# Fitting a nanobody to an SHSP domain from Flammeovirga

A glutamate in a very short helix is the landmark of this site, with neighbouring strands and loops supplying the rest of the surface. The target is an SHSP domain-containing protein from Flammeovirga, possibly just one domain of it, and the binder is a 122-residue nanobody (VHH). All the complexes described here were modelled, and the binding outcomes drawn from them are predictions rather than measurements.

Target sequence: MSDVVNVLDTVNPLDAQVPMNVKEYAEGFTVEIVIPGVKKEDVEIAIDQNKLVVTYKHTEVEQEGVTYLKREFVGKDFKRSFTLPNNINVEGINASYDDGILSVVLPKNTPAEKKTIEIS

Starting nanobody: QVQLVESGGGVVQAGGSLRLSCAASGSDFKDNSVAWYRQAPGNVRRLVAAIGKRKNLINYEDSVRGRFTISRDNAENTVSLQMNSLKPEDTAIYYCNVISPDKRDKRPLFSWGQGTQVTVSS

Co-folded model of the target and the binder:
């Protein structure tokens, strides 16, 4: 539409919290973290004294020939930690990154089996 | 989807040894953690040993540490459990598994084999 307001990207710096969910299942837990546009190589997931620590270090890429007419988000570092439940198979912790969501899977040492109840 | 087949179970005297093996078919073996769980009669299924994507990320239940050794061969899609100095309390059905994120809701998805019985007589 209008391309005349080039000052907008400097007036409203983006300061958004990283949204997350923590979900519990009978088999364990899943932590979902919304971090679009990252490289999974730049994400570190570690266990530190009964805490799951997720760290992302932003790598700035130099750009030539670009003018931001609107800029509502910028890359930045983040760090989030979660206290682990006592019953986690730590070696089974796994992560995947799809569609801008980092999913960290936390399997239990004693996973419960799914029970199917018949409808009479 | 992954299919797992355990083997190597049997009856053995206390102090003896057994080697369990688990063959995986299907994708994703080397991309996921692999573990052995066991279920003694009247008890819940419980972690025995786990090995991460990298071979040196290994953990054991305290009661088997020093006696059991887990290993994986990603080229052959196998995981093994060497069990030494067996005790009657090690009697259980042993299950191999692969843990992955469920594609739909990313819950922990445990892919289990049928299990192999280990019986340690005193």
């Amino acid at each position: 539409m209008s391309d005349v307001v080039n000052v907008l990207d400097t007036v409203n710096p983006l300061d958004a919290q990283v949204p997350m969910n923590v979900k519990e299942y009978a088999e364990g837990f899943t932590v979902e973290i919304v971090i679009p546009g990252v490289k999974k190589e730049d994400v570190e997931i570690a266990i530190d004294q009964n805490k799951l620590v997720v760290t992302y270090k932003h790598t700035e890429v130099e750009q030539e020939g670009v003018t931001y007419l609107k800029r509502e988000f910028v890359g930045k570092d983040f760090k989030r930690s979660f206290t682990l439940p006592n019953n986690i198979n730590v070696e089974g912790i796994n992560a995947s990154y799809d569609d801008g969501i980092l999913s960290v899977v936390l399997p239990k040492n004693t996973p419960a089996e799914k029970k199917t109840i018949e409808i009479s | 989807q992954v299919q797992l087949v355990e083997s190597g179970g049997g009856v053995v005297q206390a102090g003896g040894s057994l080697r369990l093996s688990c063959a995986a078919s299907g994708s994703d073996f080397k991309d996921n953690s692999v573990a052995w769980y066991r279920q003694a009669p009247g008890n819940v299924r419980r972690l025995v040993a786990a090995i991460g994507k990298r071979k040196n990320l290994i953990n054991y239940e305290d009661s088997v540490r020093g006696r059991f050794t887990i290993s994986r061969d990603n080229a052959e899609n196998t995981v093994s459990l060497q069990m030494n100095s067996l005790k009657p309390e090690d009697t259980a059905i042993y299950y191999c598994n692969v843990i992955s994120p469920d594609k739909r809701d990313k819950r922990p998805l445990f892919s289990w084999g049928q299990g192999t019985q280990v019986t340690v007589s005193s």

Residues are numbered sequentially along each chain, without an antibody numbering scheme. That glutamate is target Glu91, and at the start it was met by binder Ser33 in CDR1 and Ala50 and Asn59 in CDR2. The nanobody's framework residues Tyr37, Val44, Arg46, Leu47 and Trp112 lay along the target loop from Lys108 to Pro111. CDR3 reached across target Tyr25, Glu27, Asp98 and Pro107. Each mutant was made from the best design so far and compared with it.

## 1. Lys55→Phe + Asp105→Glu

Lys55→Phe in CDR2 and Asp105→Glu in CDR3 together gave a better predicted binder. Position 55 had no stable contact with the target as either lysine or phenylalanine. Glu105 kept the negative charge on a longer side chain but, like the aspartate, only grazed target Lys23 and Tyr25.

The one addition was next door, where binder Lys106 gained a hydrogen bond to target Ser96. A small adjustment of CDR3 may have helped, but the contacts explain little, and neither mutation can be credited alone. Both were carried forward.

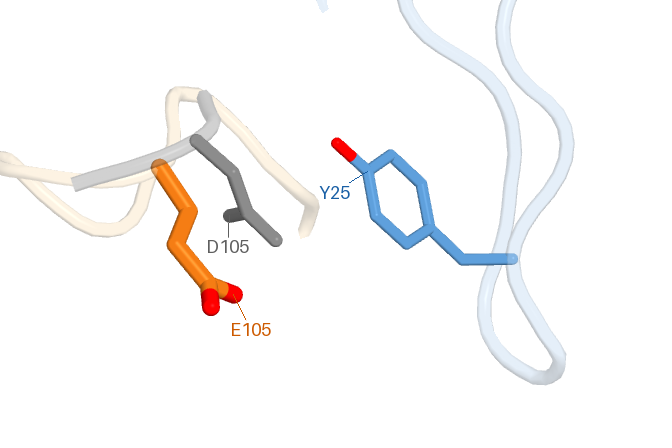
Asp105→Glu beside target Tyr25, with the old side chain in gray, the new one in orange and target residues in blue. Only one of the repeated predictions is pictured each time, with dashes for its possible hydrogen bonds; only those that persist from model to model count as bonds in the text.

## 2. Ser33→Pro

With Ser33→Pro in CDR1, the modelled interaction got stronger. The serine had hydrogen-bonded to the backbone of target Glu91, whereas the proline packed against target Gly92 and Asn94. Binder Asn32, Lys53 and the backbone of Ile99 all gained hydrogen bonds to that same Asn94, while the bond from binder Lys106 to target Ser96 disappeared.

Proline restricts the backbone and offers a compact nonpolar ring, which suits the close approach that a glycine allows. It plausibly helped all three CDRs settle around target Asn94. Pro33 was kept.

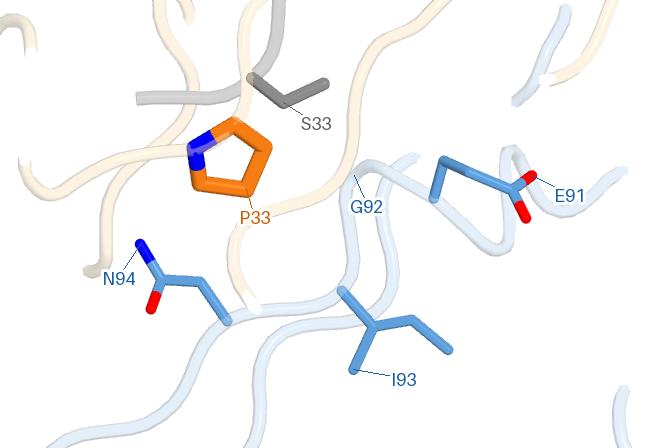
Ser33→Pro with target Glu91, Gly92, Ile93 and Asn94.

## 3. Lys53→Arg + Arg107→Ser

The pair Lys53→Arg in CDR2 and Arg107→Ser in CDR3 ranked far worse. The model could not place this mutant reliably, so there were no new contacts to interpret. Beforehand, binder Lys53 had hydrogen-bonded to target Asn94. Binder Arg107 had formed a salt bridge with target Glu27 and rested against Tyr25 and Lys114, despite sharing the latter's charge.

Serine has neither the reach nor the charge to replace that arginine, which makes it a reasonable suspect. The bulkier tip at position 53 could also have contributed, and the pair was discarded.

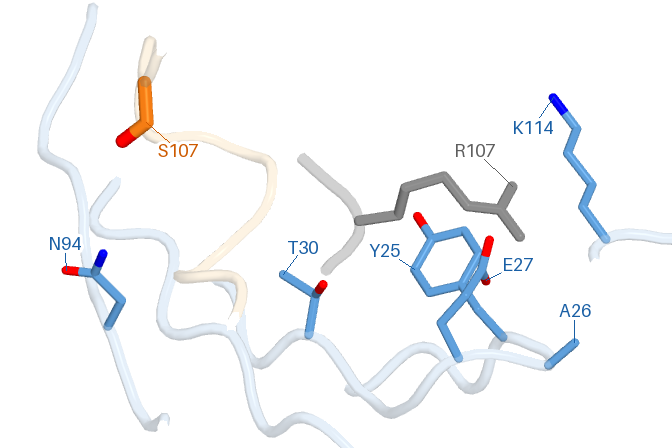
Arg107→Ser, with the mutant laid onto the earlier design's pose, near target Tyr25, Glu27 and Lys114.

## 4. Gly52→Leu

Gly52→Leu in CDR2 made the nanobody much less likely to bind, by the model. The glycine had only brushed target Glu91, and with leucine no trustworthy binding arrangement emerged.

Glycine can matter without making much contact, because it takes up little space and permits backbone angles that other residues resist. Leucine may have crowded the target's short helix or distorted CDR2. Gly52 stayed.

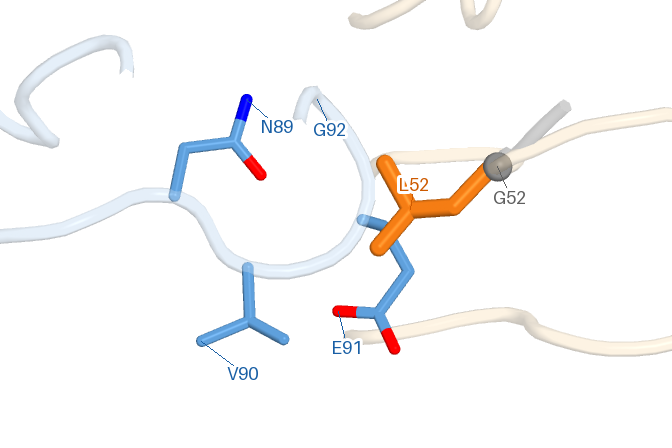
Gly52→Leu, with the mutant laid onto the earlier design's pose, beside target Asn89, Val90, Glu91 and Gly92.

## 5. Asn97→Ser

The predicted effect of Asn97→Ser, at the base of CDR3, was positive. Neither side chain made lasting contact with the target, so the contacts do not account for the gain. A smaller polar residue might support the loop better from within the nanobody, though that is only a guess. Ser97 became part of the best design so far.

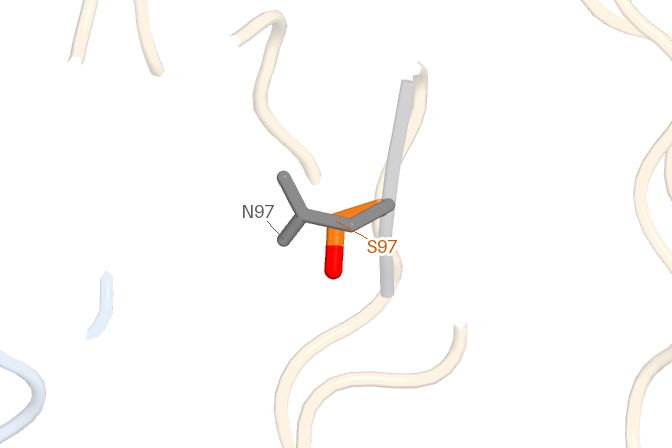
Asn97→Ser, with no target residue close enough to be drawn.

## 6. Lys106→Leu + Phe110→Val

Combining Lys106→Leu and Phe110→Val, both in CDR3, produced a far poorer predicted binder, whose position on the target was uncertain. Binder Lys106 had made a salt bridge with target Asp98, packed against Ser103 and hydrogen-bonded through its backbone to Thr30. Binder Phe110 had covered target Glu27, Pro107 and Pro111.

Leucine cannot pair with a carboxylate, and valine offers much less surface than an aromatic ring. Either loss could have loosened CDR3, and this mutant did not separate them. Neither mutation was retained.

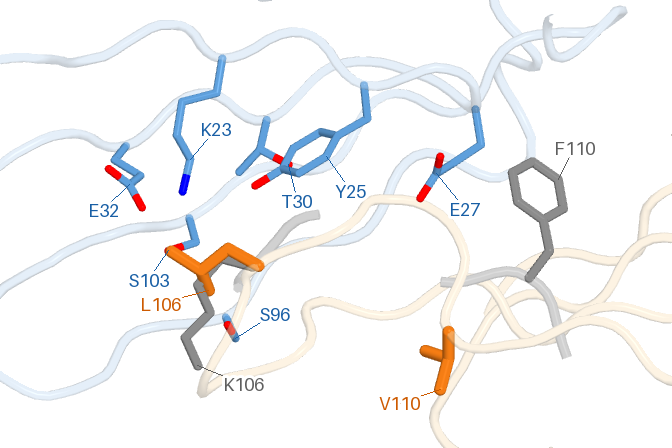
Lys106→Leu + Phe110→Val with nearby target residues including Tyr25, Glu27, Thr30 and Ser103.

## 7. Leu57→Glu

Leu57→Glu in CDR2 ranked about the same as the best design so far. The leucine had been in marginal contact with target Glu91, and the glutamate put a second negative charge close to it.

Some repulsion might have been expected, but a flexible side chain at the edge of an interface can often turn toward water, which may have softened the effect. With nothing gained, Leu57 remained.

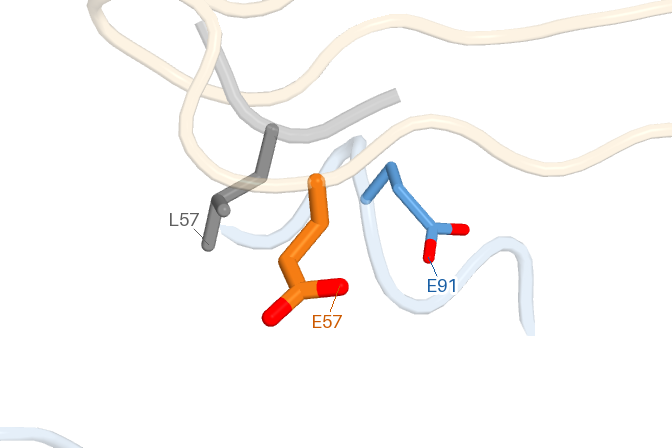
Leu57→Glu next to target Glu91.

## 8. Arg107→Trp

The modelled interaction became much weaker with Arg107→Trp in CDR3. The arginine had packed against target Tyr25 and paired with Glu27, while the tryptophan found no consistent contact at all. Other contacts went too: binder Tyr37 lost a hydrogen bond to target Asn89, binder Pro101 left target Val105, and the backbone of binder Glu105 lost its bond to target Tyr25.

As a single mutation, this tied the loss to position 107. A large, rigid, neutral ring apparently could not replace a flexible chain with a positive tip, even with a tyrosine nearby to stack on. The mutation was dropped.

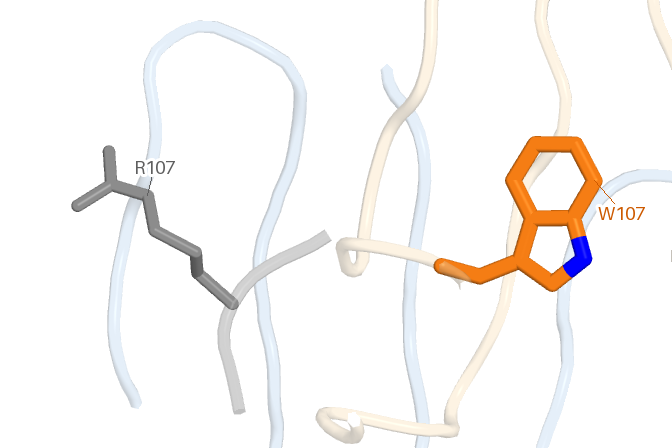
Arg107→Trp, with the old binder laid onto the new pose and no target residue close enough to be drawn.

## 9. Leu57→Ile

Leu57→Ile in CDR2 left the nanobody about as likely to bind, by the model. Isoleucine packed against target Glu91, which leucine had only skimmed.

Moving the branch closer to the backbone thus changed the fit without an evident benefit. Together with the glutamate mutant, this suggested a tolerant position where a little extra nonpolar contact counts for little. Leu57 was left in place.

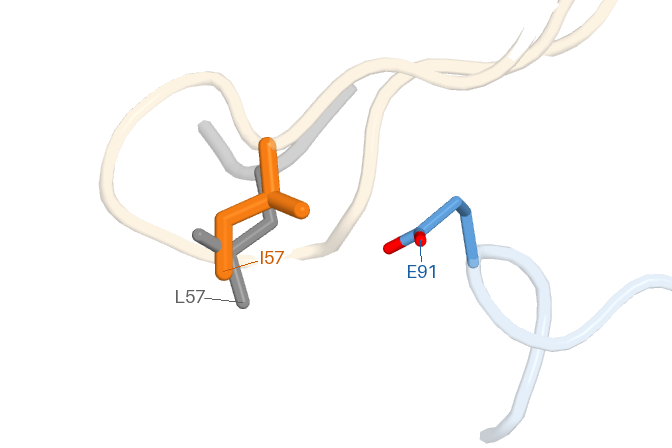
Leu57→Ile next to target Glu91.

## 10. Phe110→His

Phe110→His in CDR3 had a negative predicted effect. Phenylalanine had packed against target Glu27, Pro107 and Pro111, and histidine held on to Pro111 alone.

Proline rings make good partners for aromatic faces. The smaller, more polar histidine probably could not span this patch as well, so being aromatic did not seem to be enough. Phe110 was retained.

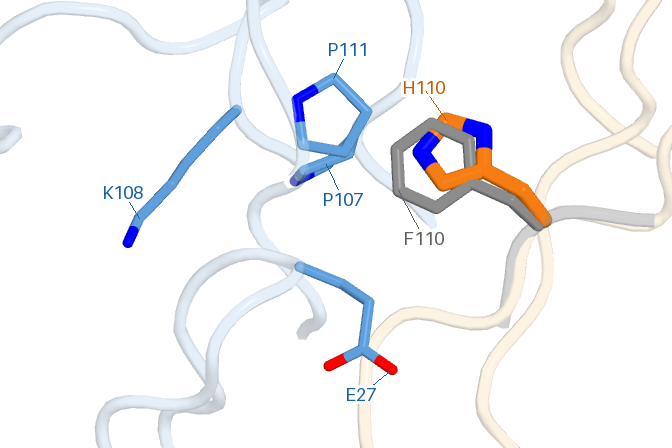
Phe110→His with target Glu27, Pro107, Lys108 and Pro111.

## 11. Arg54→Leu + Leu57→Thr

The CDR2 double mutant Arg54→Leu + Leu57→Thr ranked better. Binder Arg54 had made no steady contact, but leucine packed against target Ile45, Ile93 and Asn94. Binder Thr57 formed a hydrogen bond to target Glu91, in place of leucine's glancing touch. Binder Phe55, present since the first mutant, now lay against the target strand of Ile45, Ala46 and Ile47. The cost was the hydrogen bond from binder Lys53 to target Asn94.

A likely reading is that CDR2 settled onto a hydrophobic patch that suited leucine better than a charged arginine, while threonine's hydroxyl gave target Glu91 a polar partner. Their separate contributions are unknown, and both mutations were carried forward.

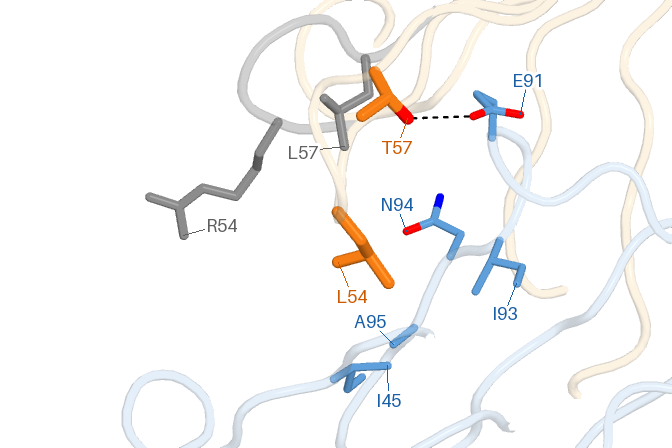
Arg54→Leu + Leu57→Thr, with the old binder laid onto the new pose, near target Ile45, Glu91, Ile93 and Asn94.

## 12. Pro101→His

The predicted effect of Pro101→His in CDR3 was neutral. Proline had packed against target Asn94, Ala95, Ser96 and Val105. Histidine kept the Val105 contact and hydrogen-bonded to Asn94.

Elsewhere, binder Glu105 gained a hydrogen bond to target Tyr25, and binder Lys106 gained one to target Ser96. However, binder Asn32, Pro33 and Ile99 all lost their interactions with target Asn94. The gains and losses appear to have cancelled, and Pro101 stayed.

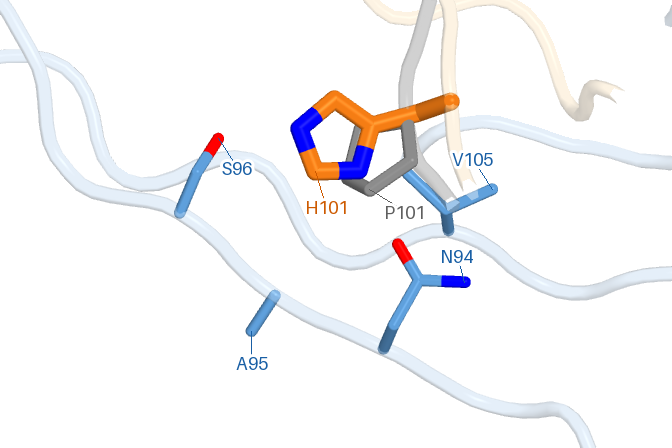
Pro101→His with target Asn94, Ala95, Ser96 and Val105.

## 13. Glu105→Asp

Glu105→Asp, restoring the starting residue in CDR3, left the modelled interaction essentially unchanged. By this stage binder Glu105 had backbone hydrogen bonds to target Lys23 and Tyr25, plus a salt bridge with Lys114. The shorter aspartate kept the backbone bonds and lost the salt bridge.

That bridge therefore seemed to add little, as is common for ion pairs exposed to water. Glu105 was kept.

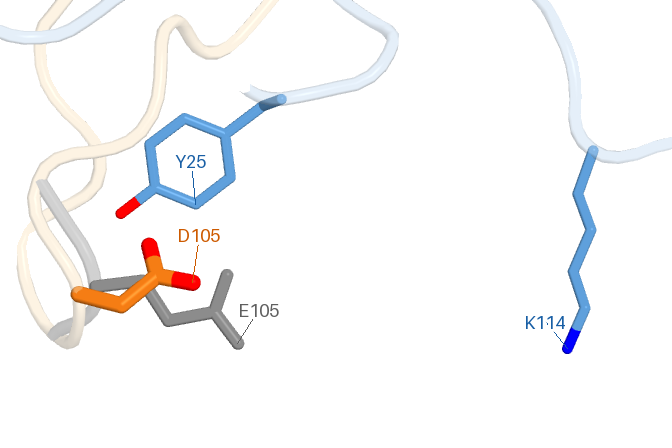
Glu105→Asp with target Tyr25 and Lys114.

## 14. Arg107→Lys

Arg107→Lys in CDR3 gave a comparable predicted binder. Lysine preserved both the packing against target Tyr25 and the salt bridge with Glu27. It no longer sat against target Lys114, which also lost its salt bridge with binder Glu105, while binder Thr57 picked up packing on target Glu91.

Set beside the serine and tryptophan mutants, this suggested that position 107 needs a long, positively charged side chain, with either basic residue serving. Arg107 remained.

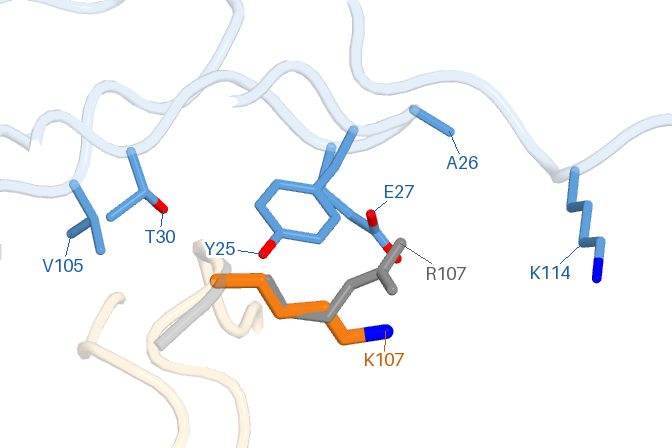
Arg107→Lys with target residues including Tyr25, Glu27 and Lys114.

## 15. Asn56→Asp + Glu105→Asp

With Asn56→Asp in CDR2 and Glu105→Asp in CDR3, the ranking hardly moved. Binder position 56 had no regular contact with the target in either form. Asp105 again kept the backbone bonds to target Lys23 and Tyr25 and gave up the salt bridge with Lys114. Binder Phe55 also lost a contact with target Val90.

Since Glu105→Asp alone had been neutral, the added charge at position 56 was probably tolerated too. Neither mutation was adopted.

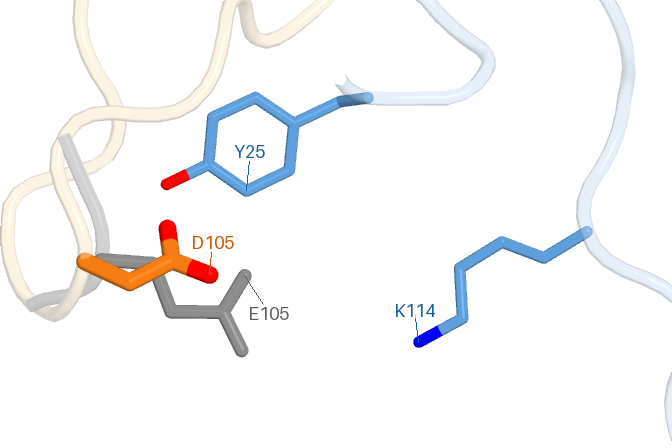
Glu105→Asp with target Tyr25 and Lys114.

## The resulting design

The best design overall was mutant 11, which differed from the start by Ser33→Pro + Arg54→Leu + Lys55→Phe + Leu57→Thr + Asn97→Ser + Asp105→Glu. It ranked far better than the starting nanobody, and its interface was predicted with confidence.

Final nanobody: QVQLVESGGGVVQAGGSLRLSCAASGSDFKDNPVAWYRQAPGNVRRLVAAIGKLFNTINYEDSVRGRFTISRDNAENTVSLQMNSLKPEDTAIYYCSVISPDKREKRPLFSWGQGTQVTVSS

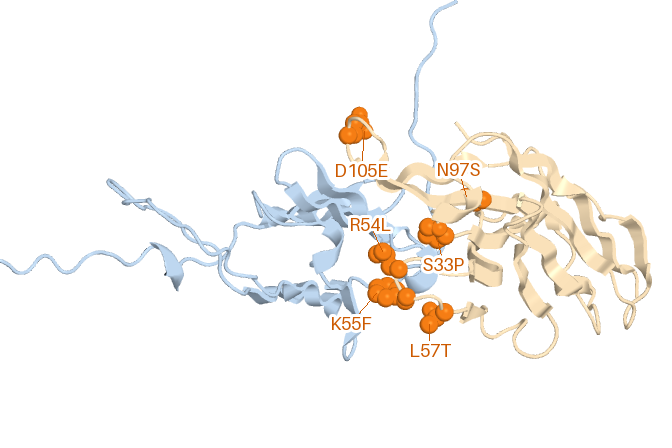
The whole final complex, with the target in pale blue, the binder in pale orange and the side chains that differ from the start as orange spheres.

## What this target wants from a binder

In CDR3, the predictions favored a long, basic side chain at binder position 107, lying against target Tyr25 and paired with Glu27. They also favored phenylalanine at 110, spanning target Pro107 and Pro111. Binder Lys106, paired with target Asp98, looked worth preserving, although it was never changed alone. Position 105 accepted either acidic residue, and position 101 took proline or histidine.

Around the target's short helix, the predictions favored proline at binder position 33 and glycine at 52. The preferred CDR2 combined hydrophobic Leu54 and Phe55, on the patch around target Ile45 and Ile93, with the hydroxyl of Thr57 facing target Glu91. Serine was preferred to asparagine at binder position 97, for reasons the contacts did not reveal. Framework residues Tyr37, Val44, Arg46, Leu47 and Trp112 lined the target's Lys108 to Pro111 loop at both start and finish, but were never varied.

The predictions argued against adding bulk at binder position 52, removing the positive charge at 107, or putting a smaller, more polar ring at 110.